Tuning a minibinder against a mycothiol acetyltransferase domain

The surface this binder covers combines exposed strand edges, a largely hydrophobic helical face, and a neighbouring cleft bordered by a glycine-rich loop. It belongs to the N-acetyltransferase domain of mycothiol acetyltransferase from Nocardioides sp. The 75-residue binder meets it with a strand, a pair of helices, and a long loop leading into a third helix.

Target sequence: VTVRAFRADSGDAEEVLRVNAAAFAHHPEQGSMDATNLAERMAEPWFDPDGLLLATSAAADGGEQVLGFHWTKVHPGDAGAGAGPGVEVGEVYVVGIDPAAQGRGLGKVLTLAGLHHLAGRGVPEVLLYVESDNRPAIAVYAGLGFTHADDDTHVQYRR

Starting binder: GPEDFERLRGSPEENRPKMRALFRLLERFEAGEIDVDELVRLMDEEIRSYGYPTDYPDDSLHPIPPEEAERRRRQ

Predicted complex (target, then binder):
């Protein structure tokens, strides 16, 4: 297994779509991302192909097989959490593991690789959103240094 | 409506010694010094050393896309 950045015009987009559909079969919005939607997201000003990380292995036919991906995002100054103009905030945007490749800890590896990329970008803070009942994911993220965001002031502002 | 998701944050500087150790393990893997299975094992040792469990299935890591999280907040 190798971890490397996404390559445009290499078949990586098709593999990301395949893995995304498989990994998010129970998440209709994310699992329904098609080639058009992927292209639209990749055309956004924040998109950085070096921040879309793939776990790959050799395929039997001599090509590569994508086992999972971690798509990072860097917000250029309005991430909501008091970031303000000019302050970048990183995000664990999408993590998907092919069900056939699950059980090896690739989710933790890809998350760490994305954090490494974001640290190299110099972002002071990394955010993510996770279902409240996804206790396994919350526990893993806590082990990787994540905590609950203190959102009480933010909630009061919205009231 | 009611929050059905969690917002989590991390700062490499807040957890600097742990993150530095984990990043060094990743760099050894990227250099070909250890394979992915050894990387996972060493990451788990490091995480356990800080008192966190490592026996949860990590392949269920599925963050909510931020656009969806924002839609849920606006409900």
């Amino acid at each position: 297994v190798t971890v490397r950045a996404f390559r445009a015009d290499s078949g990586d987009a098709e593999e990301v779509l395949r893995v995304n559909a498989a990994a998010f079969a129970h998440h209709p919005e994310q699992g329904s991302m098609d080639a058009t939607n992927l292209a639209e997201r990749m055309a956004e000003p924040w998109f950085d192909p070096d921040g879309l990380l793939l776990a790959t292995s050799a395929a039997a036919d001599g090509g590569e097989q994508v086992l999972g991906f971690h798509w990072t995002k860097v917000h250029p100054g309005d991430a909501g959490a008091g970031a303000g103009p000019g302050v970048e905030v990183g995000e664990v945007y999408v993590v998907g593991i092919d069900p056939a490749a699950q059980g090896r800890g690739l989710g933790k590896v890809l998350t760490l690789a994305g954090l490494h990329h974001l640290a190299g970008r110099g972002v002071p803070e990394v955010l993510l959103y996770v279902e409240s009942d996804n206790r396994p994911a919350i526990a893993v993220y806590a082990g990787l240094g994540f905590t609950h965001a203190d959102d009480d002031t933010h909630v009061q502002y919205r009231r | 409506g009611p929050e059905d998701f969690e917002r989590l944050r991390g700062s490499p500087e807040e957890n600097r010694p742990k993150m530095r150790a984990l990043f060094r393990l990743l760099e050894r893997f990227e250099a070909g010094e250890i394979d992915v299975d050894e990387l996972v094992r060493l990451m788990d040792e490091e995480i356990r050393s800080y008192g966190y469990p490592t026996d949860y299935p990590d392949d269920s890591l599925h963050p909510i896309p931020p656009e969806e999280a924002e839609r849920r907040r606006r409900q």

All structures and binding changes here are computed predictions, not measurements. Each step makes several replacements in the reference, meaning the best design so far. Target residues are labelled as such, and all others are the binder's.

If V36R, E67V and R71M are engineered into the starting binder, the target is predicted to find it a looser partner. On the second helix, R36 keeps the contact with target V1, reaches target L106 and hydrogen bonds to the backbone of target R104, but D37 loses its salt bridge to that arginine. On the third helix, V67 meets target E29, while M71 gives up the salt bridge to it. The lost charge pairs may outweigh the new contacts.

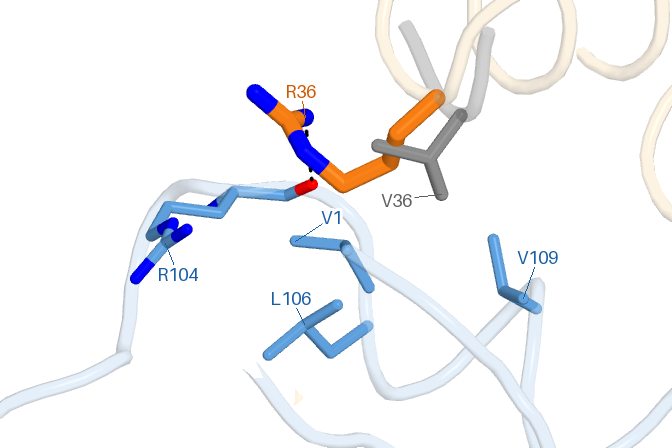
V36R beside target V1, R104 and L106, with the old side chain gray, the new one orange and target residues blue. The close-ups each come from a single predicted structure, whose polar contacts are dashed; some don't hold up in repeat predictions, and the text doesn't count them.

The predicted outcome of E6P, L8V and D58Q is no real change in binding. Proline has no backbone NH and loses the hydrogen bonds of E6, while the shorter V8 slips away from target L128, V130 and Y141. In the long loop, Q58 bonds to the backbone of target G107 instead of target G105. The contacts don't explain why the losses cost so little.

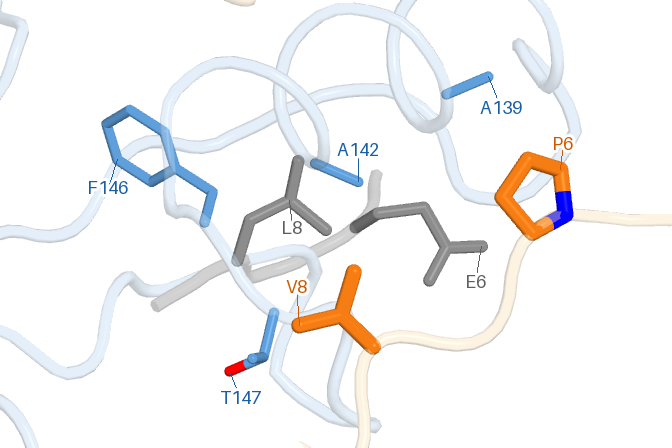
L8V and E6P near target A142, F146 and T147, with the old binder laid onto the new pose.

For the F5I, P63I and P65N variant, the modelled strength of binding persists. I63 extends from target V95 to target V92, L128 and Y141, a suitably hydrophobic setting. I5 adds target E131, and N65 trades target Q30 for target Y93. Meanwhile R7 loses its salt bridge to target D151, possibly offsetting the extra packing.

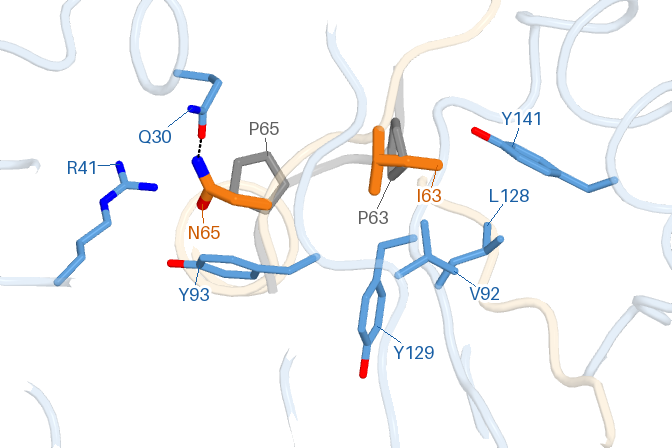
P63I and P65N among target Q30, V92, Y93, L128 and Y141.

If G10S, L26A and D59E go in, the target is expected to find an unchanged partner. S10 preserves strand pairing with target V126 and adds a hydrogen bond to the backbone of target G145. On the first helix, the small A26 retains target L112 but loses target A113 and H116, and E59 only grazes target Q102. Gains and losses may cancel.

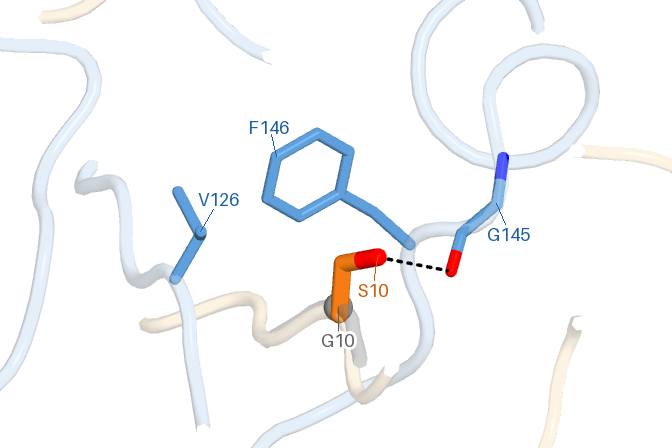
G10S next to target V126, G145 and F146.

The computed outcome of R9W, N15H and P63M is essentially the same binding. W9 keeps its strand contacts and spreads its ring over target A81, V89 and H154. M63 reaches further into the cleft, to target V92, L128 and Y141 among others, while position 15 stays out of contact. R7 loses its backbone pairing with target A149. Again, a bulkier residue at 63 comes with no net benefit.

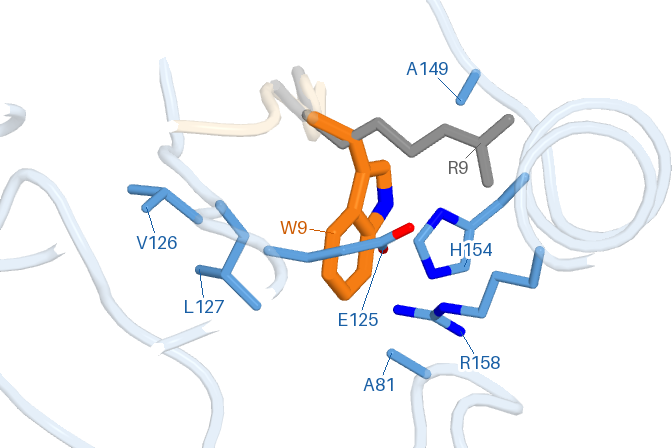
R9W with target A81, E125, L127, A149 and H154.

For the M19W, F23S and D37E variant, predicted binding holds steady. M19 only brushes the target, whereas W19 lies against target L115, V126 and F146. S23 gives up hydrophobic contact with target L112, L115 and A119 and hydrogen bonds to target H116. E37 preserves the salt bridge to target R104. Plausibly, bulk added on one helical turn compensates for bulk removed from the next.

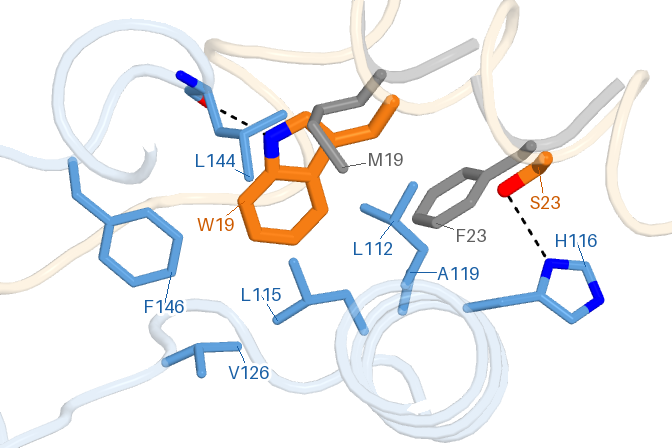
M19W and F23S facing target L112, L115, H116, V126 and F146.

If E14L and P66R are introduced, the target is predicted to find a tighter partner. At the start of the third helix, P66 rests on target Y93, whereas R66 reaches target H75 and Y129 and makes a backbone hydrogen bond to target E91. Replacing proline frees a backbone NH, which may be what helps. Position 14 goes from no steady contact to skimming target A119, so R66 looks the likelier contributor, though neither is tested alone. Both replacements enter the reference.

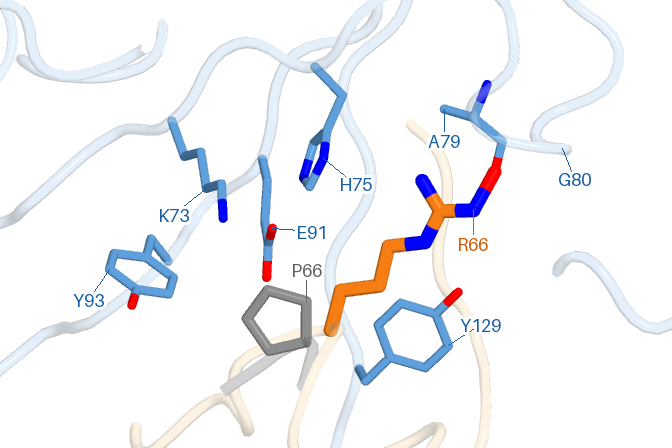
P66R among target H75, E91, Y93 and Y129.

The modelled outcome of L39D and D58M is no real change from this new reference. D58 hydrogen bonds to the backbone of the target's glycine-rich loop, a natural site for a carboxylate. M58 exchanges that for packing against target T111, V140, Y141 and L144. On the second helix, D39 largely loses the leucine's contact with target V109.

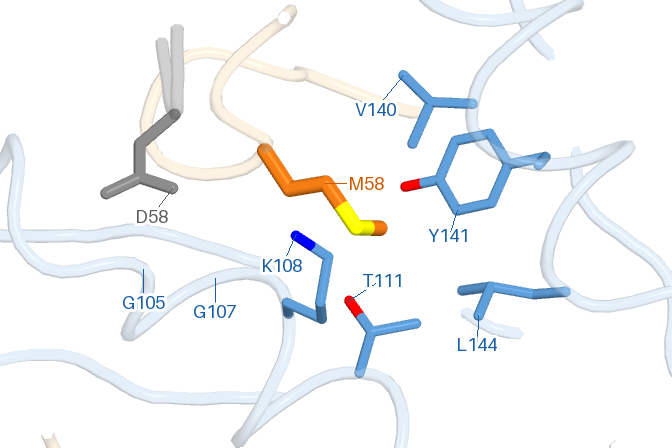
D58M near target G105, G107, T111, V140 and Y141.

For the E27L and D58W variant, the expected strength of binding stays level. W58 occupies the same pocket as the methionine, also surrendering the loop hydrogen bonds, and L27 loses the glutamate's hydrogen bond to target H116. Position 58 seems able to use either polar bonding or hydrophobic bulk. The reference keeps D58.

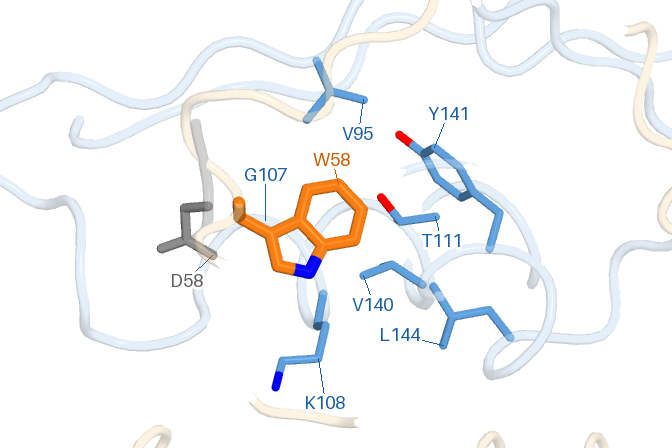
D58W with target K108, T111, V140, Y141 and L144.

If D4Y and L22F are built in, the target is predicted to hold the binder about as well as before. Y4 keeps the backbone bonds to target S132 and adds contact with target Q156. F22 stays on target L112 and extends to target L144. However, D58 loses its bond to target G107 and L61 leaves target Y141, perhaps cancelling the gains.

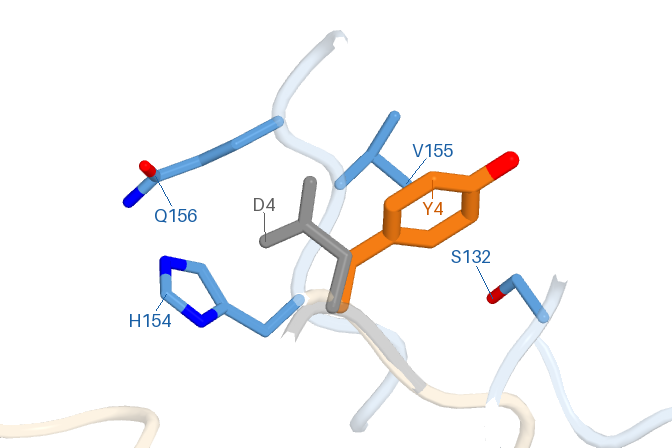
D4Y beside target S132 and Q156.

The expected outcome of Y52F, L61F and A69I is unchanged binding. F52 covers target A142 and G143 just as the tyrosine does, suggesting the hydroxyl is dispensable. F61 sits in much the same site as the leucine, against target V140 and Y141, and I69 remains on target Y129.

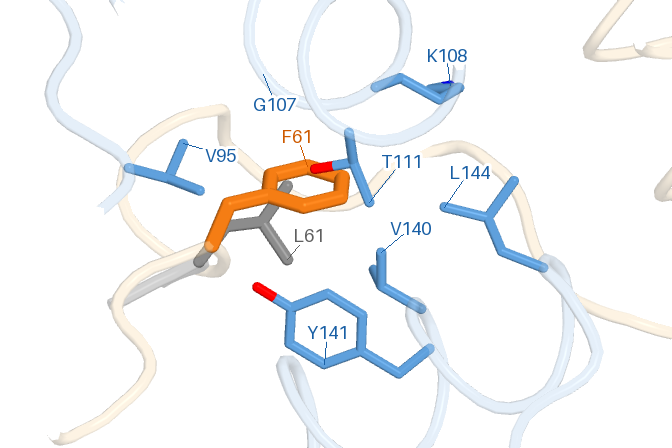
L61F among target G107, K108, V140 and Y141.

For the R7V and H62R variant, the predicted strength of binding grows. V7 drops the arginine's hydrogen bond to target G80 and salt bridge to target D152, but keeps contact with target Y129 and backbone pairing with target A149. In the long loop, H62 touches only target F24, while R62 also bonds to target H27 and, through its backbone, target Y141. Valine's preference for strands and arginine's longer reach could both contribute. Both are carried forward.

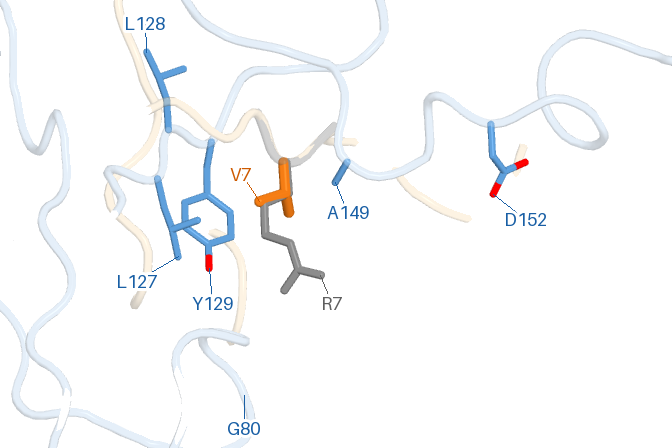
R7V near target G80, Y129, A149 and D152.

If M19K and V40Y are added, the target is expected to find a looser partner. In this reference M19 lies against target L144 and G145. K19 hardly reaches them, and neighbouring K18 loses its hydrogen bonds to the backbone of target A142 and G143. Y40 extends from target G105 to target R104 and K108. A charge facing a nonpolar patch is a plausible cause, though the tyrosine cannot be cleared.

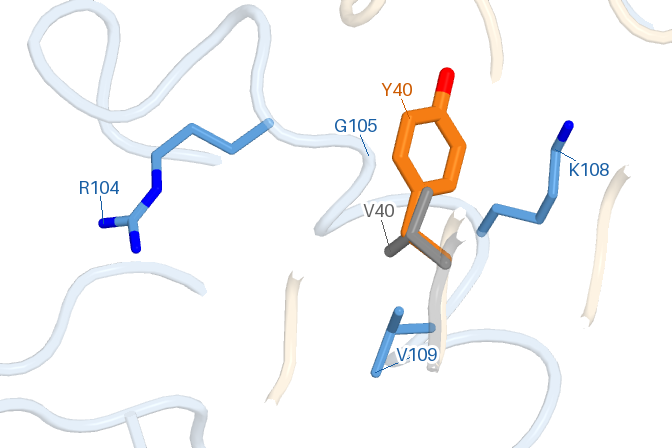
V40Y against target R104, G105 and K108.

The computed outcome of E6D, E30S and E67I is a loss of binding. The shorter D6 keeps its pairing with target V130 but loses the salt bridge to target R135. I67 forfeits both a salt bridge to target K73 and a hydrogen bond to target Y93, while S30 loses only a faint contact with target H116. Broken charge pairs again offer a reasonable explanation, even though R71 gains one with target E29.

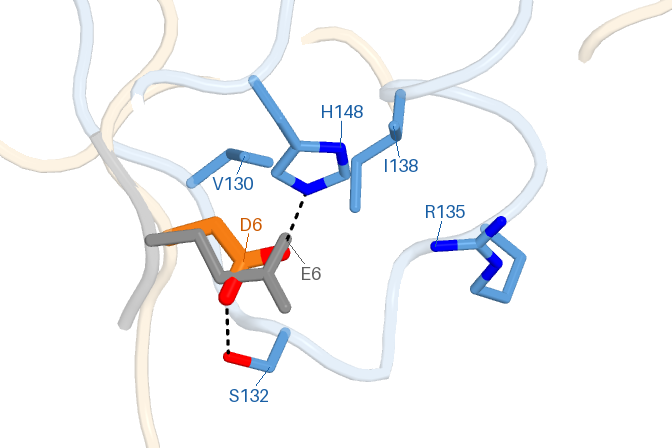
E6D with target V130, S132, R135 and H148.

For the F5H, P12A and S60F variant, modelled binding strengthens. The pose shifts, and the strand slides by two residues: E6 now pairs with target S132, L8 with target V130, G10 with target L128, and A12 with target V126. Alanine supplies the backbone NH that proline lacks, which may favor this register. H5 leaves target Y129 for target E131 and a hydrogen bond to target D133. F60 keeps the backbone bond to target N134 and adds contact with target Q102. The credit cannot be divided, and all three join the reference.

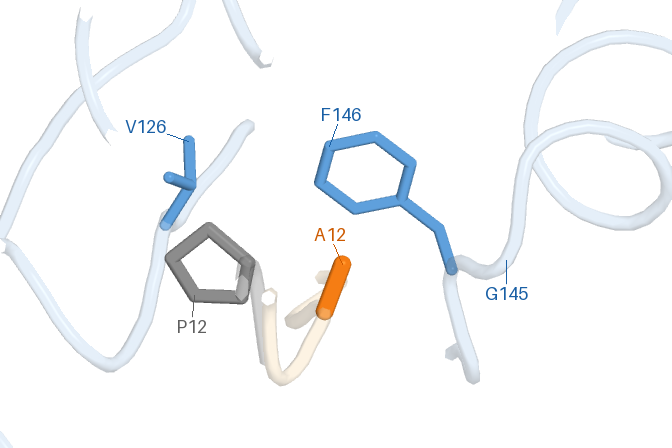
P12A beside target V126, G145 and F146, with the old binder laid onto the new pose.

If G10F and P57D are engineered in, the target is predicted to find a weaker partner. F10 touches target F146 but loses the backbone pairing with target L128, suggesting that the ring does not fit with the strand seated. The serine tolerated earlier is much smaller and sits in the old register. D57 also loses the proline's contact with target P136, so either replacement could be responsible.

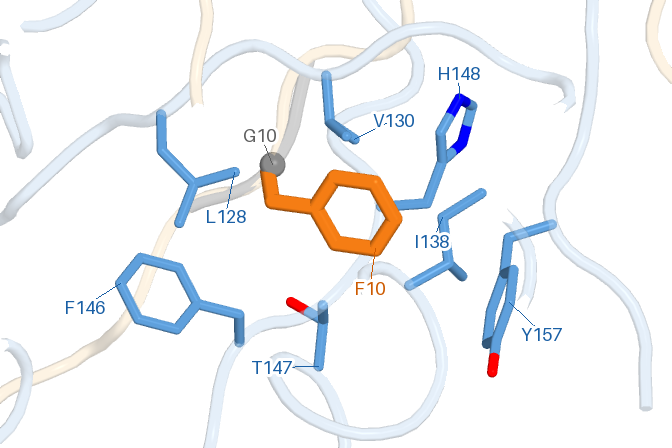
G10F near target L128, V130 and F146.

The predicted outcome of Y52W and R62H is no appreciable change in binding. W52 covers the same target A142 and G143. H62 gives up a hydrogen bond to target Q30 and a salt bridge to target E131, but stays on target F24 and bonds to target H27. Arginine therefore seems inessential here, at least in this pose.

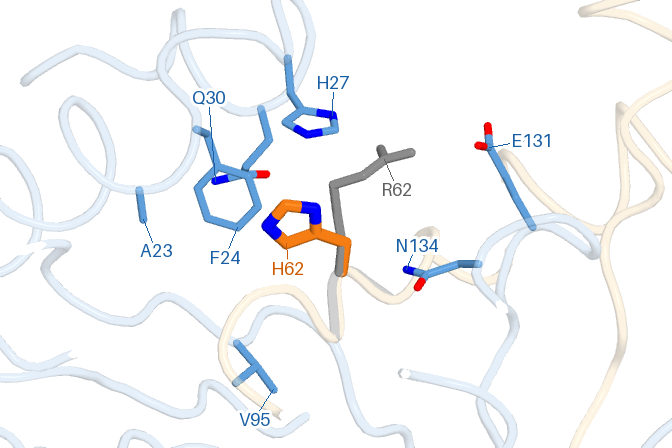
R62H among target F24, H27, Q30 and E131.

For the H5N and R9L variant, the computed strength of binding persists. N5 keeps target E131 but loses target D133. L9 lies against target L127 and Y129, without the arginine's backbone pairing to target A149. The histidine's hydrogen bond thus appears dispensable, unless the leucine makes up for it.

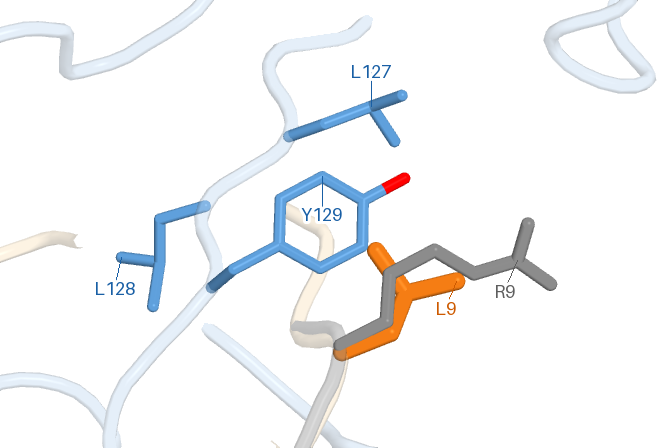
R9L next to target L127, L128 and Y129.

The best design overall carries F5H, R7V, P12A, E14L, S60F, H62R and P66R. It is predicted to bind far better than the start, and its interface is modelled with confidence.

Final binder: GPEDHEVLRGSAELNRPKMRALFRLLERFEAGEIDVDELVRLMDEEIRSYGYPTDYPDDFLRPIPREEAERRRRQ

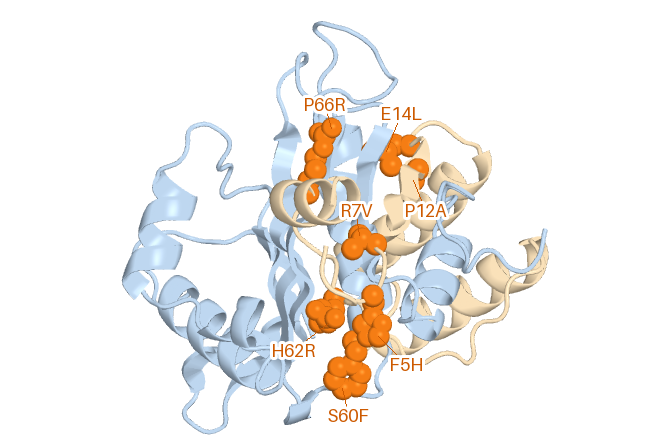
The whole final complex, with the target pale blue, the binder pale orange and side chains that differ from the start as orange spheres.

The predictions favor a binder whose positions 6 to 12 pair along the target's strand edges, with small residues at 10 and 12, an available backbone NH at 12, and valine at 7. In that register, L14 settles against target L115, L118, A119 and V126. On the helical face, hydrophobic residues at 19, 22, 23, 26 and 43 cover the patch around target L112 and L115, and D44 pairs with target K108, although individual positions tolerate some trimming.

In the long loop, the favored design has aspartate at 58 against the glycine-rich backbone, nonpolar residues at 57, 60, 61 and 63, and a side chain at 62 that can both pack and hydrogen bond. Arginine at 66 then lies against target H75 and Y129. Extra bulk at 58, 61 or 63 brings no predicted advantage in the combinations tried. Bearing in mind that every replacement comes with others, the predictions argue against a large ring at 10, lysine at 19, aspartate at 57, and giving up salt bridges for nonpolar residues on the third helix.